# Mutating an antibody Fv against a manganese transport regulator

A protein surface rich in charged and polar side chains poses a chemical problem: a binder must displace water from these groups and offer suitable partners in return. The site considered here, a set of helices and a short loop on a manganese transport regulator from Oscillospiraceae, is such a surface. All structures and binding outcomes below are computed, and none comes from measurement.

Target sequence: MGGGEKFFTFNGSEYRGEYGLTASQEDYLEMICRNCPQSGSVRLGVLARKINVSESSASKMVHKLSETGLVTFEKYGTIYLTKRGRGIGEYLIFRHDVIESLLCRMNSSESELRQTELIEHFLDRRTVENISRFLEIHR

Starting Fv: VH: QVQLQETGGGLVQPGASMKLSCKASGFSILRSIIYWVRQRPGQGLEWVAWIKPNDDTADYNDKVKGRATITRDTSSNTAYLQMSSLTSEDTAVYYCARGTFFLRYWGQGTTVTVSS VL: DIVLTQTPLTLPVSPGQRATISCRASQSLEDDDEELLQWYQQKPGQPPKLLVYWVDNLASGVPARFSGSGSGTDFTLTIHPVEPEDFATYFCQQMTKYPLTFGGGTKLEIK

In silico complex, binder last:
């Protein structure tokens, strides 16, 4: 009778978050944001080392982020966040913190970095905000 | 939950040194920029220093440059602010904070009093 | 360095009323593309708490009675209606120009 009920197979490679970014794009943007103190910048080489990829791979992804209006990629490999890039990047950091806090509480652990990185891309803002509220209420 | 806790404040003599600690919980200090911000009695807030994740690049307010050092120890998940040649102008509550383009998480602060 | 001047220094209001706090920057904060202007609340014996970031974005968990506005050199925090728990000191803070700086504070007091 639930005649419309079907088994759903998720295709993670096709997934785009609520801002239209792939998981990889979100990871790059988050890392750039984590390395721009105040209104600073980050060099491509520094970014590539922190995410453990070649400079050519990092360059390609940064250009894609630049096409979306989230960063600017300047001469000599300097990367700046745009206003929109800062906003999204700060949310991604908050999302990571909330999800890792939940998992650490559930598992009685001090770190859940790897599991958090694997799943964070698939939770929407409403759900993240509700988890944050739940953690505040249930210390 | 993301938490920061400062320790190491107290009464110090002019010309002495201090070392403040900022213990982090719920996140790795390797992945976050840590700021030190101070608040003089009855005054506003003043940035003192920050340190970037992983490569330990740091910068300082001109008022403390040359006598301040910010460091971190990943094994204890703790950041440190060390200052020398203290004067009464350094009397303040010292906060550590975490953020990038705004400071979302703050510690409770530790009070340093420099008295003659 | 950018100087942030807050007015008034002390603002007496009654619960239920509107409070308006101003922050004026010594230079425009619009010069590249970003106004990284924050508002923090601080109660005695406590650290600052983020209320508003980047002029008008309300931080998670902050009640909707708080709002920020402004541009250029002139920024405003508005609290309406004021609740008893809102009596505190409020600081603006900018990160648009290096180094980051804070306003001197506005103490919201019960009238």
């Amino acid at each position: 009778m639930g005649g419309g009920e079907k088994f759903f197979t998720f295709n993670g490679s096709e997934y785009r978050g609520e801002y239209g970014l792939t998981a990889s794009q979100e990871d790059y943007l988050e890392m750039i944001c984590r390395n721009c103190p105040q209104s600073g910048s980050v060099r491509l080489g520094v970014l590539a080392r922190k995410i453990n990829v070649s400079e050519s791979s990092a360059s390609k992804m940064v250009h894609k982020l630049s096409e979306t209006g989230l960063v600017t990629f300047e001469k000599y490999g300097t990367i700046y966040l745009t206003k929109r890039g800062r906003g999204i990047g700060e949310y991604l950091i908050f999302r990571h913190d909330v999800i890792e806090s939940l998992l650490c509480r559930m598992n009685s652990s001090e770190s859940e970095l790897r599991q958090t990185e694997l799943i964070e891309h698939f939770l929407d803002r409403r759900t993240v905000e509700n988890i944050s509220r739940f953690l505040e209420i249930h210390r | 939950q993301v938490q920061l806790q400062e320790t190491g404040g107290g009464l110090v003599q002019p010309g002495a040194s201090m070392k403040l600690s900022c213990k982090a919980s719920g996140f790795s200090i390797l992945r976050s920029i840590i700021y030190w911000v101070r608040q003089r009695p009855g005054q506003g807030l003043e940035w003192v220093a920050w340190i970037k994740p992983n490569d330990d690049t740091a910068d300082y307010n001109d008022k403390v440059k040359g006598r301040a050092t910010i460091t971190r120890d990943t094994s204890s998940n703790t950041a440190y602010l060390q200052m020398s040649s203290l004067t009464s102008e350094d009397t303040a509550v010292y906060y550590c904070a975490r953020g990038t383009f705004f400071l979302r998480y703050w510690g409770q602060g530790t009070t340093v009093t420099v008295s003659s | 360095d950018i100087v942030l001047t807050q007015t008034p220094l002390t603002l007496p209001v009654s619960p239920g009323q509107r409070a308006t706090i101003s922050c004026r920057a010594s230079q425009s904060l619009e010069d590249d593309d970003e106004e990284l202007l924050q508002w923090y609340q601080q109660k005695p014996g406590q650290p600052p708490k983020l209320l508003v970031y980047w002029v008008d974005n309300l931080a998670s968990g902050v009640p909707a009675r708080f709002s920020g506005s402004g541009s250029g050199t002139d920024f405003t925090l508005t609290i309406h209606p004021v609740e008893p728990e809102d009596f505190a000191t409020y600081f603006c803070q900018q990160m648009t120009k290096y180094p980051l700086t804070f306003g001197g504070g506005t103490k919201l007091e019960i009238k």

The prefixes H: and L: mark the binder's heavy and light chains, and unprefixed residues belong to the target. Numbering is sequential along each chain and follows no antibody scheme. Each mutant is built on and compared with the template, the best design so far.

## L:P99T

Upon L:P99T, in CDR-L3, the complex is predicted to form about as readily as before. The proline only grazes Gln38, and the threonine has no lasting target contact. Nearby, H:Tyr35 gains a hydrogen bond to Gln38, while H:Trp50 and H:Lys52 leave Pro37. The position appears peripheral, and the starting design remains the template.

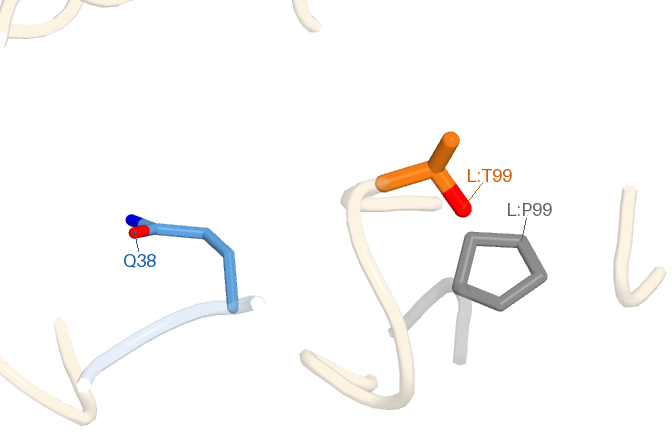
L:P99T beside Gln38, with the old side chain in gray, the new one in orange and target residues in blue. These views use one predicted model apiece and draw its polar contacts as dashes; only those that persist from model to model count as bonds in the text.

## H:R98P, H:F102H and L:L36F

What H:R98P, H:F102H and L:L36F together produce is much weaker predicted binding. In the template's CDR-H3, H:Arg98 forms a salt bridge with Asp97 and H:Phe102 rests against Glu90, whereas L:Leu36 in CDR-L1 has no stable contact. The mutant cannot be placed reliably on the target, so its contacts are unknown. Proline removes the charge and may distort the loop, but no single mutation can be blamed. All are discarded.

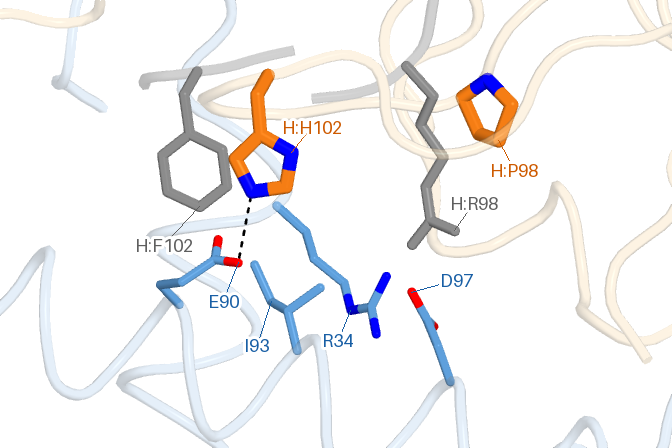
H:R98P and H:F102H, shown with Arg34, Glu90, Ile93 and Asp97.

## H:N54D

Put simply, H:N54D in CDR-H2 makes the modelled binder hold the target more tightly. The asparagine lies against Lys50; the aspartate keeps that contact, reaches Asn35 and Val46, and hydrogen-bonds to Asn35 through its backbone. A negative charge plausibly suits the neighbourhood of Lys50, although no salt bridge appears. This mutant becomes the template.

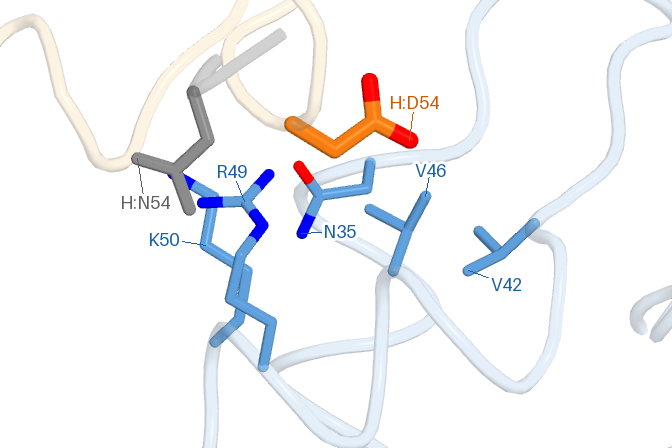
H:N54D near Asn35, Val46 and Lys50, with the old binder laid onto the new pose.

## H:T100L

It seems that H:T100L, in CDR-H3, is strongly unfavorable to predicted binding. The threonine hydrogen-bonds to Glu90. Leucine touches Cys33, Pro37 and Ile93 but cannot supply that bond, and H:Asp54 loses its hold on Asn35. The added nonpolar contact apparently does not repay the loss of a small polar partner for the carboxylate. Threonine is retained.

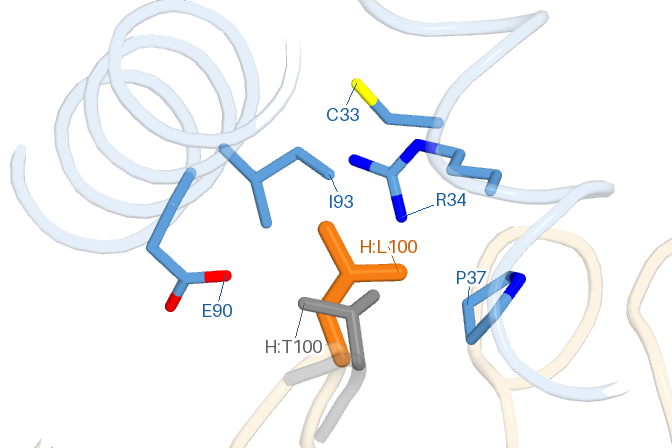
H:T100L among Cys33, Pro37, Glu90 and Ile93.

## H:Y105L, L:L36F and L:K97R

Upon H:Y105L, L:L36F and L:K97R, the complex is expected to form far less readily. H:Tyr105 in CDR-H3 hydrogen-bonds to Asp97, whereas leucine makes no persistent contact. L:Phe36 presses on Arg86, which the leucine there only brushed, and L:Asp33 loses its salt bridge to that arginine. L:Arg97 in CDR-L3 preserves the lysine's backbone bond to Gln38. Either lost polar interaction could explain the decline, and the template is unchanged.

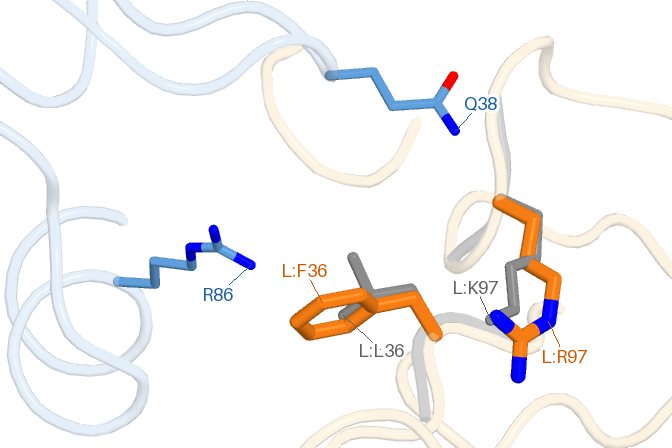
L:K97R and L:L36F, shown with Gln38 and Arg86.

## H:R31Y, H:F101W and L:L100I

What H:R31Y, H:F101W and L:L100I jointly produce is tighter computed binding. In CDR-H1, H:Arg31 forms salt bridges with Glu30 and Glu117 but sits near the like-charged Arg34; tyrosine instead lies against Met31 and Lys50. In CDR-H3, H:Trp101 keeps the phenylalanine's contacts with Cys33, Leu81 and Arg86 and extends to Cys36 and Pro37. In CDR-L3, L:Ile100 lacks the leucine's backbone bond to Gln38, which now bonds to H:Tyr35 and H:Trp50.

Fuller packing by the larger ring and relief of repulsion are both plausible causes, though neither is isolated. All three mutations enter the template.

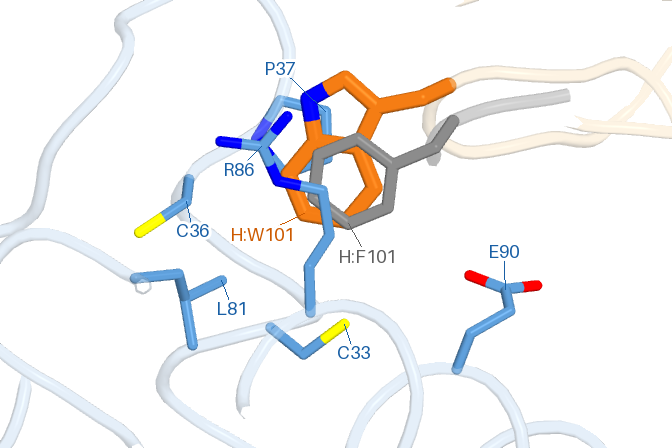
H:F101W among Cys33, Cys36, Pro37, Leu81 and Arg86.

## H:T100H

In the model, H:T100H makes the binder grip the target much less tightly. Histidine touches Arg34, Glu90 and Ile93, but lacks the threonine's hydrogen bond to Glu90 and its contact with Pro37. H:Trp50 and H:Lys52 also lose hydrogen bonds to the target. Since leucine fares similarly, the position probably needs a compact side chain with a well-placed donor. Threonine stays.

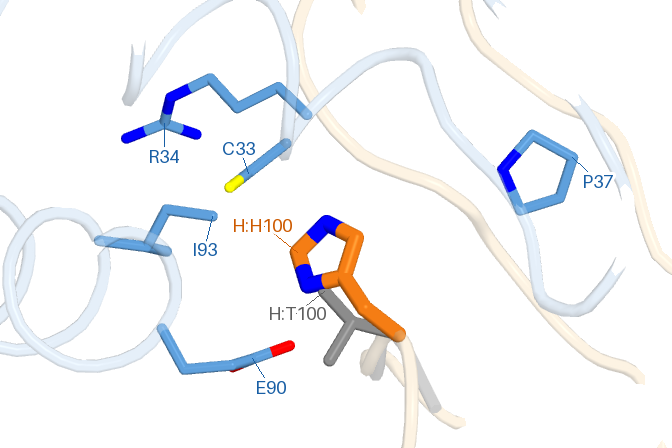
H:T100H, shown with Arg34, Pro37, Glu90 and Ile93.

## H:G26P and H:F102I

It seems that H:G26P and H:F102I, placed together in the template, are highly unfavorable to predicted binding. H:Gly26 in CDR-H1 skims Glu110, while proline meets Cys104. H:Ile102 touches Glu90 just as phenylalanine does, yet H:Tyr35 and H:Trp50 lose their bonds to Gln38. Either mutation might reshape its loop, and neither is kept.

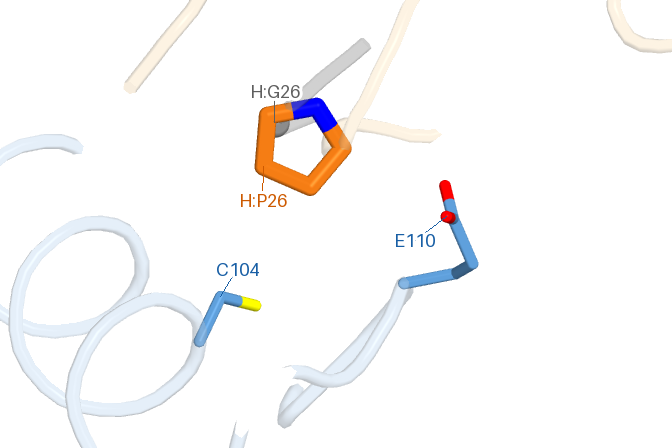
H:G26P, shown with Cys104 and Glu110.

## H:P53K

Upon H:P53K, in CDR-H2, the modelled complex forms much less readily. The proline lightly touches Arg34, Asn35 and Lys50. Lysine gains a hydrogen bond to Asn35 but brings a positive charge against Lys50. Repulsion, perhaps with the loss of proline's rigidity, is a likely explanation and agrees with the preference for aspartate next door. Proline is retained.

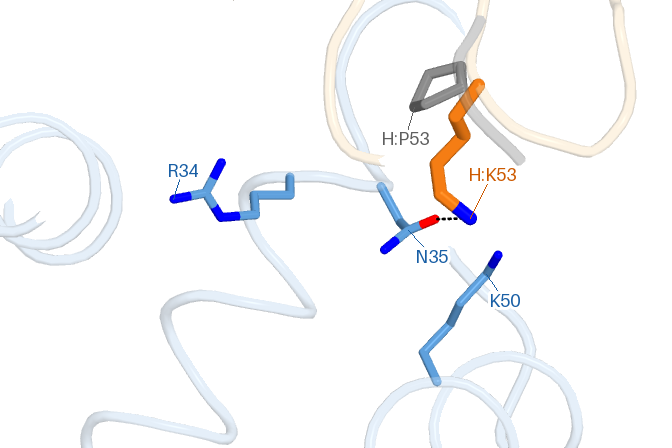
H:P53K beside Arg34, Asn35 and Lys50.

## H:S32Y and H:I33F

What H:S32Y and H:I33F in CDR-H1 produce is tighter predicted binding. The serine scarcely reaches Arg34, whereas tyrosine lies against it and forms a hydrogen bond. The isoleucine contacts Pro37, and phenylalanine spreads across Asn35, Pro37 and Gln38. Broader coverage of this stretch seems to outweigh the hydrogen bonds lost by H:Trp50 and H:Lys52. The pair is carried forward.

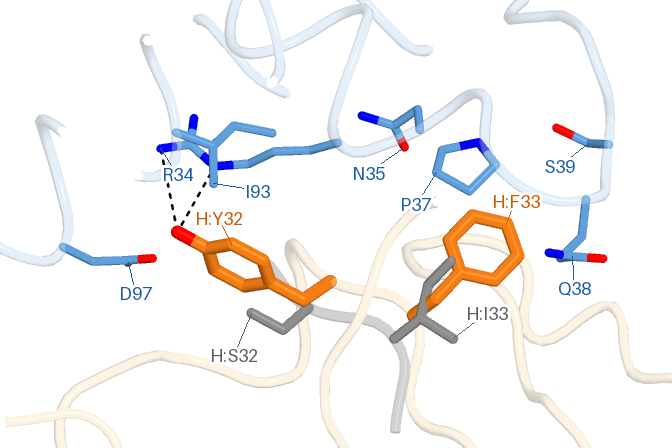
H:S32Y and H:I33F, shown with Arg34, Asn35, Pro37 and Gln38.

## H:F102I and L:D33Y

Put simply, H:F102I with L:D33Y is predicted to make the binder adhere far less tightly. H:Ile102 again preserves the contact with Glu90. In CDR-L1, L:Tyr33 rests against Thr82, Lys83 and Arg86 but forfeits the aspartate's salt bridge to Arg86. That lost charge pair may matter, although H:F102I also occurs in an earlier, much weaker mutant and could itself be responsible. The template stands.

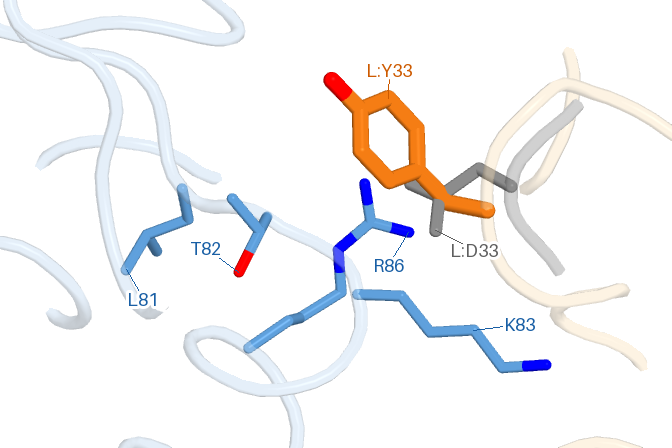
L:D33Y beside Thr82, Lys83 and Arg86.

## H:Y32M and H:F33L

It seems that H:Y32M and H:F33L together are of little consequence for computed binding. Methionine loses the tyrosine's hydrogen bond but still touches Arg34 and adds Ile93. Leucine keeps Pro37 and Gln38 while releasing Asn35, and H:Trp50 and H:Lys52 recover their hydrogen bonds. Aromatic rings thus appear dispensable here if other side chains cover the surface. The template keeps its own pair.

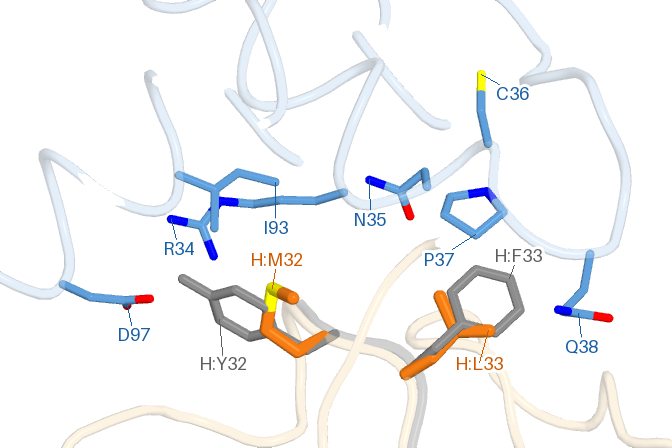
H:Y32M and H:F33L, shown with Arg34, Asn35, Pro37, Gln38 and Ile93.

## H:Y31K and H:F33Y

Upon H:Y31K and H:F33Y, the complex is predicted to form about as readily. Lysine gives up the tyrosine's contacts with Met31 and Lys50 and only skirts Arg34 and Leu113. H:Tyr33 retains the phenylalanine's packing and adds hydrogen bonds to the backbone of Asn35, Gln38 and Ser39. A loss and a gain may cancel, or both may be minor. Neither mutation is adopted.

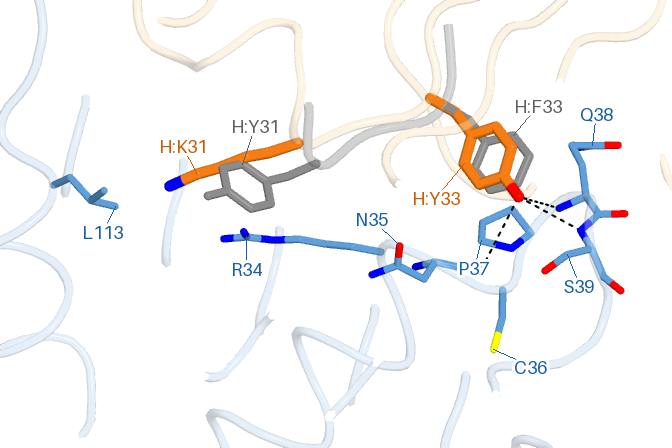
H:Y31K and H:F33Y, shown with Arg34, Asn35, Gln38, Ser39 and Leu113.

## H:Y35L

What H:Y35L in CDR-H1 produces is far weaker predicted binding. The tyrosine both leans on Gln38 and hydrogen-bonds to it, whereas leucine maintains no target contact. Reach and a polar tip are probably what suit this glutamine, so tyrosine is kept.

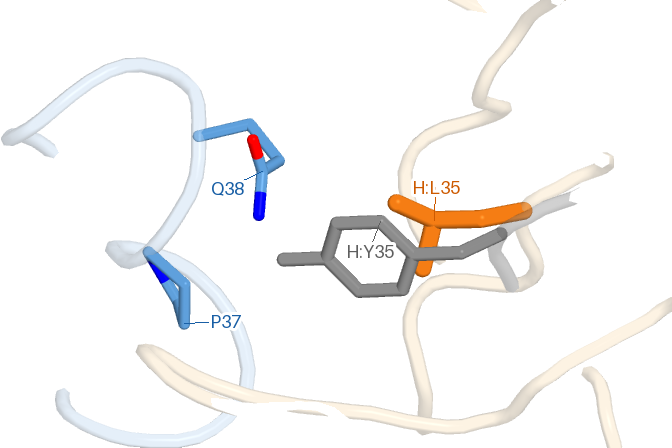
H:Y35L near Pro37 and Gln38.

## The resulting design

The best design carries H:R31Y, H:S32Y, H:I33F, H:N54D, H:F101W and L:L100I. It is predicted to bind far better than the starting Fv, and its interface is modelled with confidence.

Final Fv: VH: QVQLQETGGGLVQPGASMKLSCKASGFSILYYFIYWVRQRPGQGLEWVAWIKPDDDTADYNDKVKGRATITRDTSSNTAYLQMSSLTSEDTAVYYCARGTWFLRYWGQGTTVTVSS VL: DIVLTQTPLTLPVSPGQRATISCRASQSLEDDDEELLQWYQQKPGQPPKLLVYWVDNLASGVPARFSGSGSGTDFTLTIHPVEPEDFATYFCQQMTKYPITFGGGTKLEIK

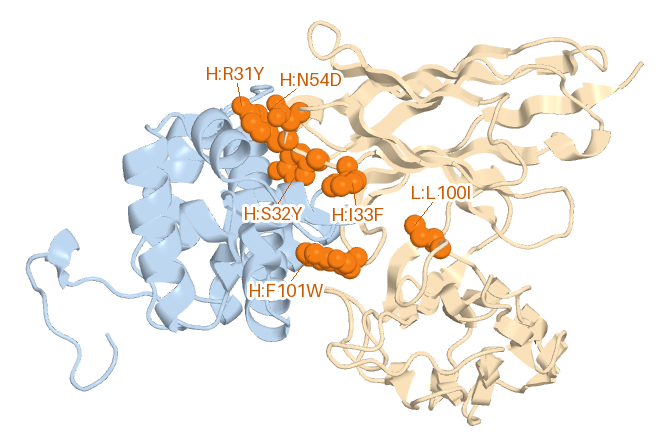
The final complex, with the target in pale blue, the binder in pale orange and side chains that differ from the start as orange spheres.

## What the target asks of a binder

The predictions favor broad packing over the stretch from Arg34 to Gln38, anchored by well-placed polar groups. The clearest preferences, each from single mutations, are for threonine at H:100 to meet Glu90, tyrosine at H:35 to meet Gln38, and proline at H:53 followed by aspartate at H:54, near Lys50.

Combined mutations suggest tryptophan at H:101 against Pro37, Leu81 and Arg86, and sizeable side chains, not necessarily aromatic, at H:32 and H:33. They also argue for keeping H:Arg98 and H:Tyr105 opposite Asp97, H:Phe102 against Glu90, and the acidic L:Asp33 beside Arg86, which L:Glu34 pairs with as well.

The models disfavor added bulk at H:100, lysine at H:53 next to Lys50, and the exchange of a hydrogen bond to Glu90 or Gln38 for a purely hydrophobic side chain.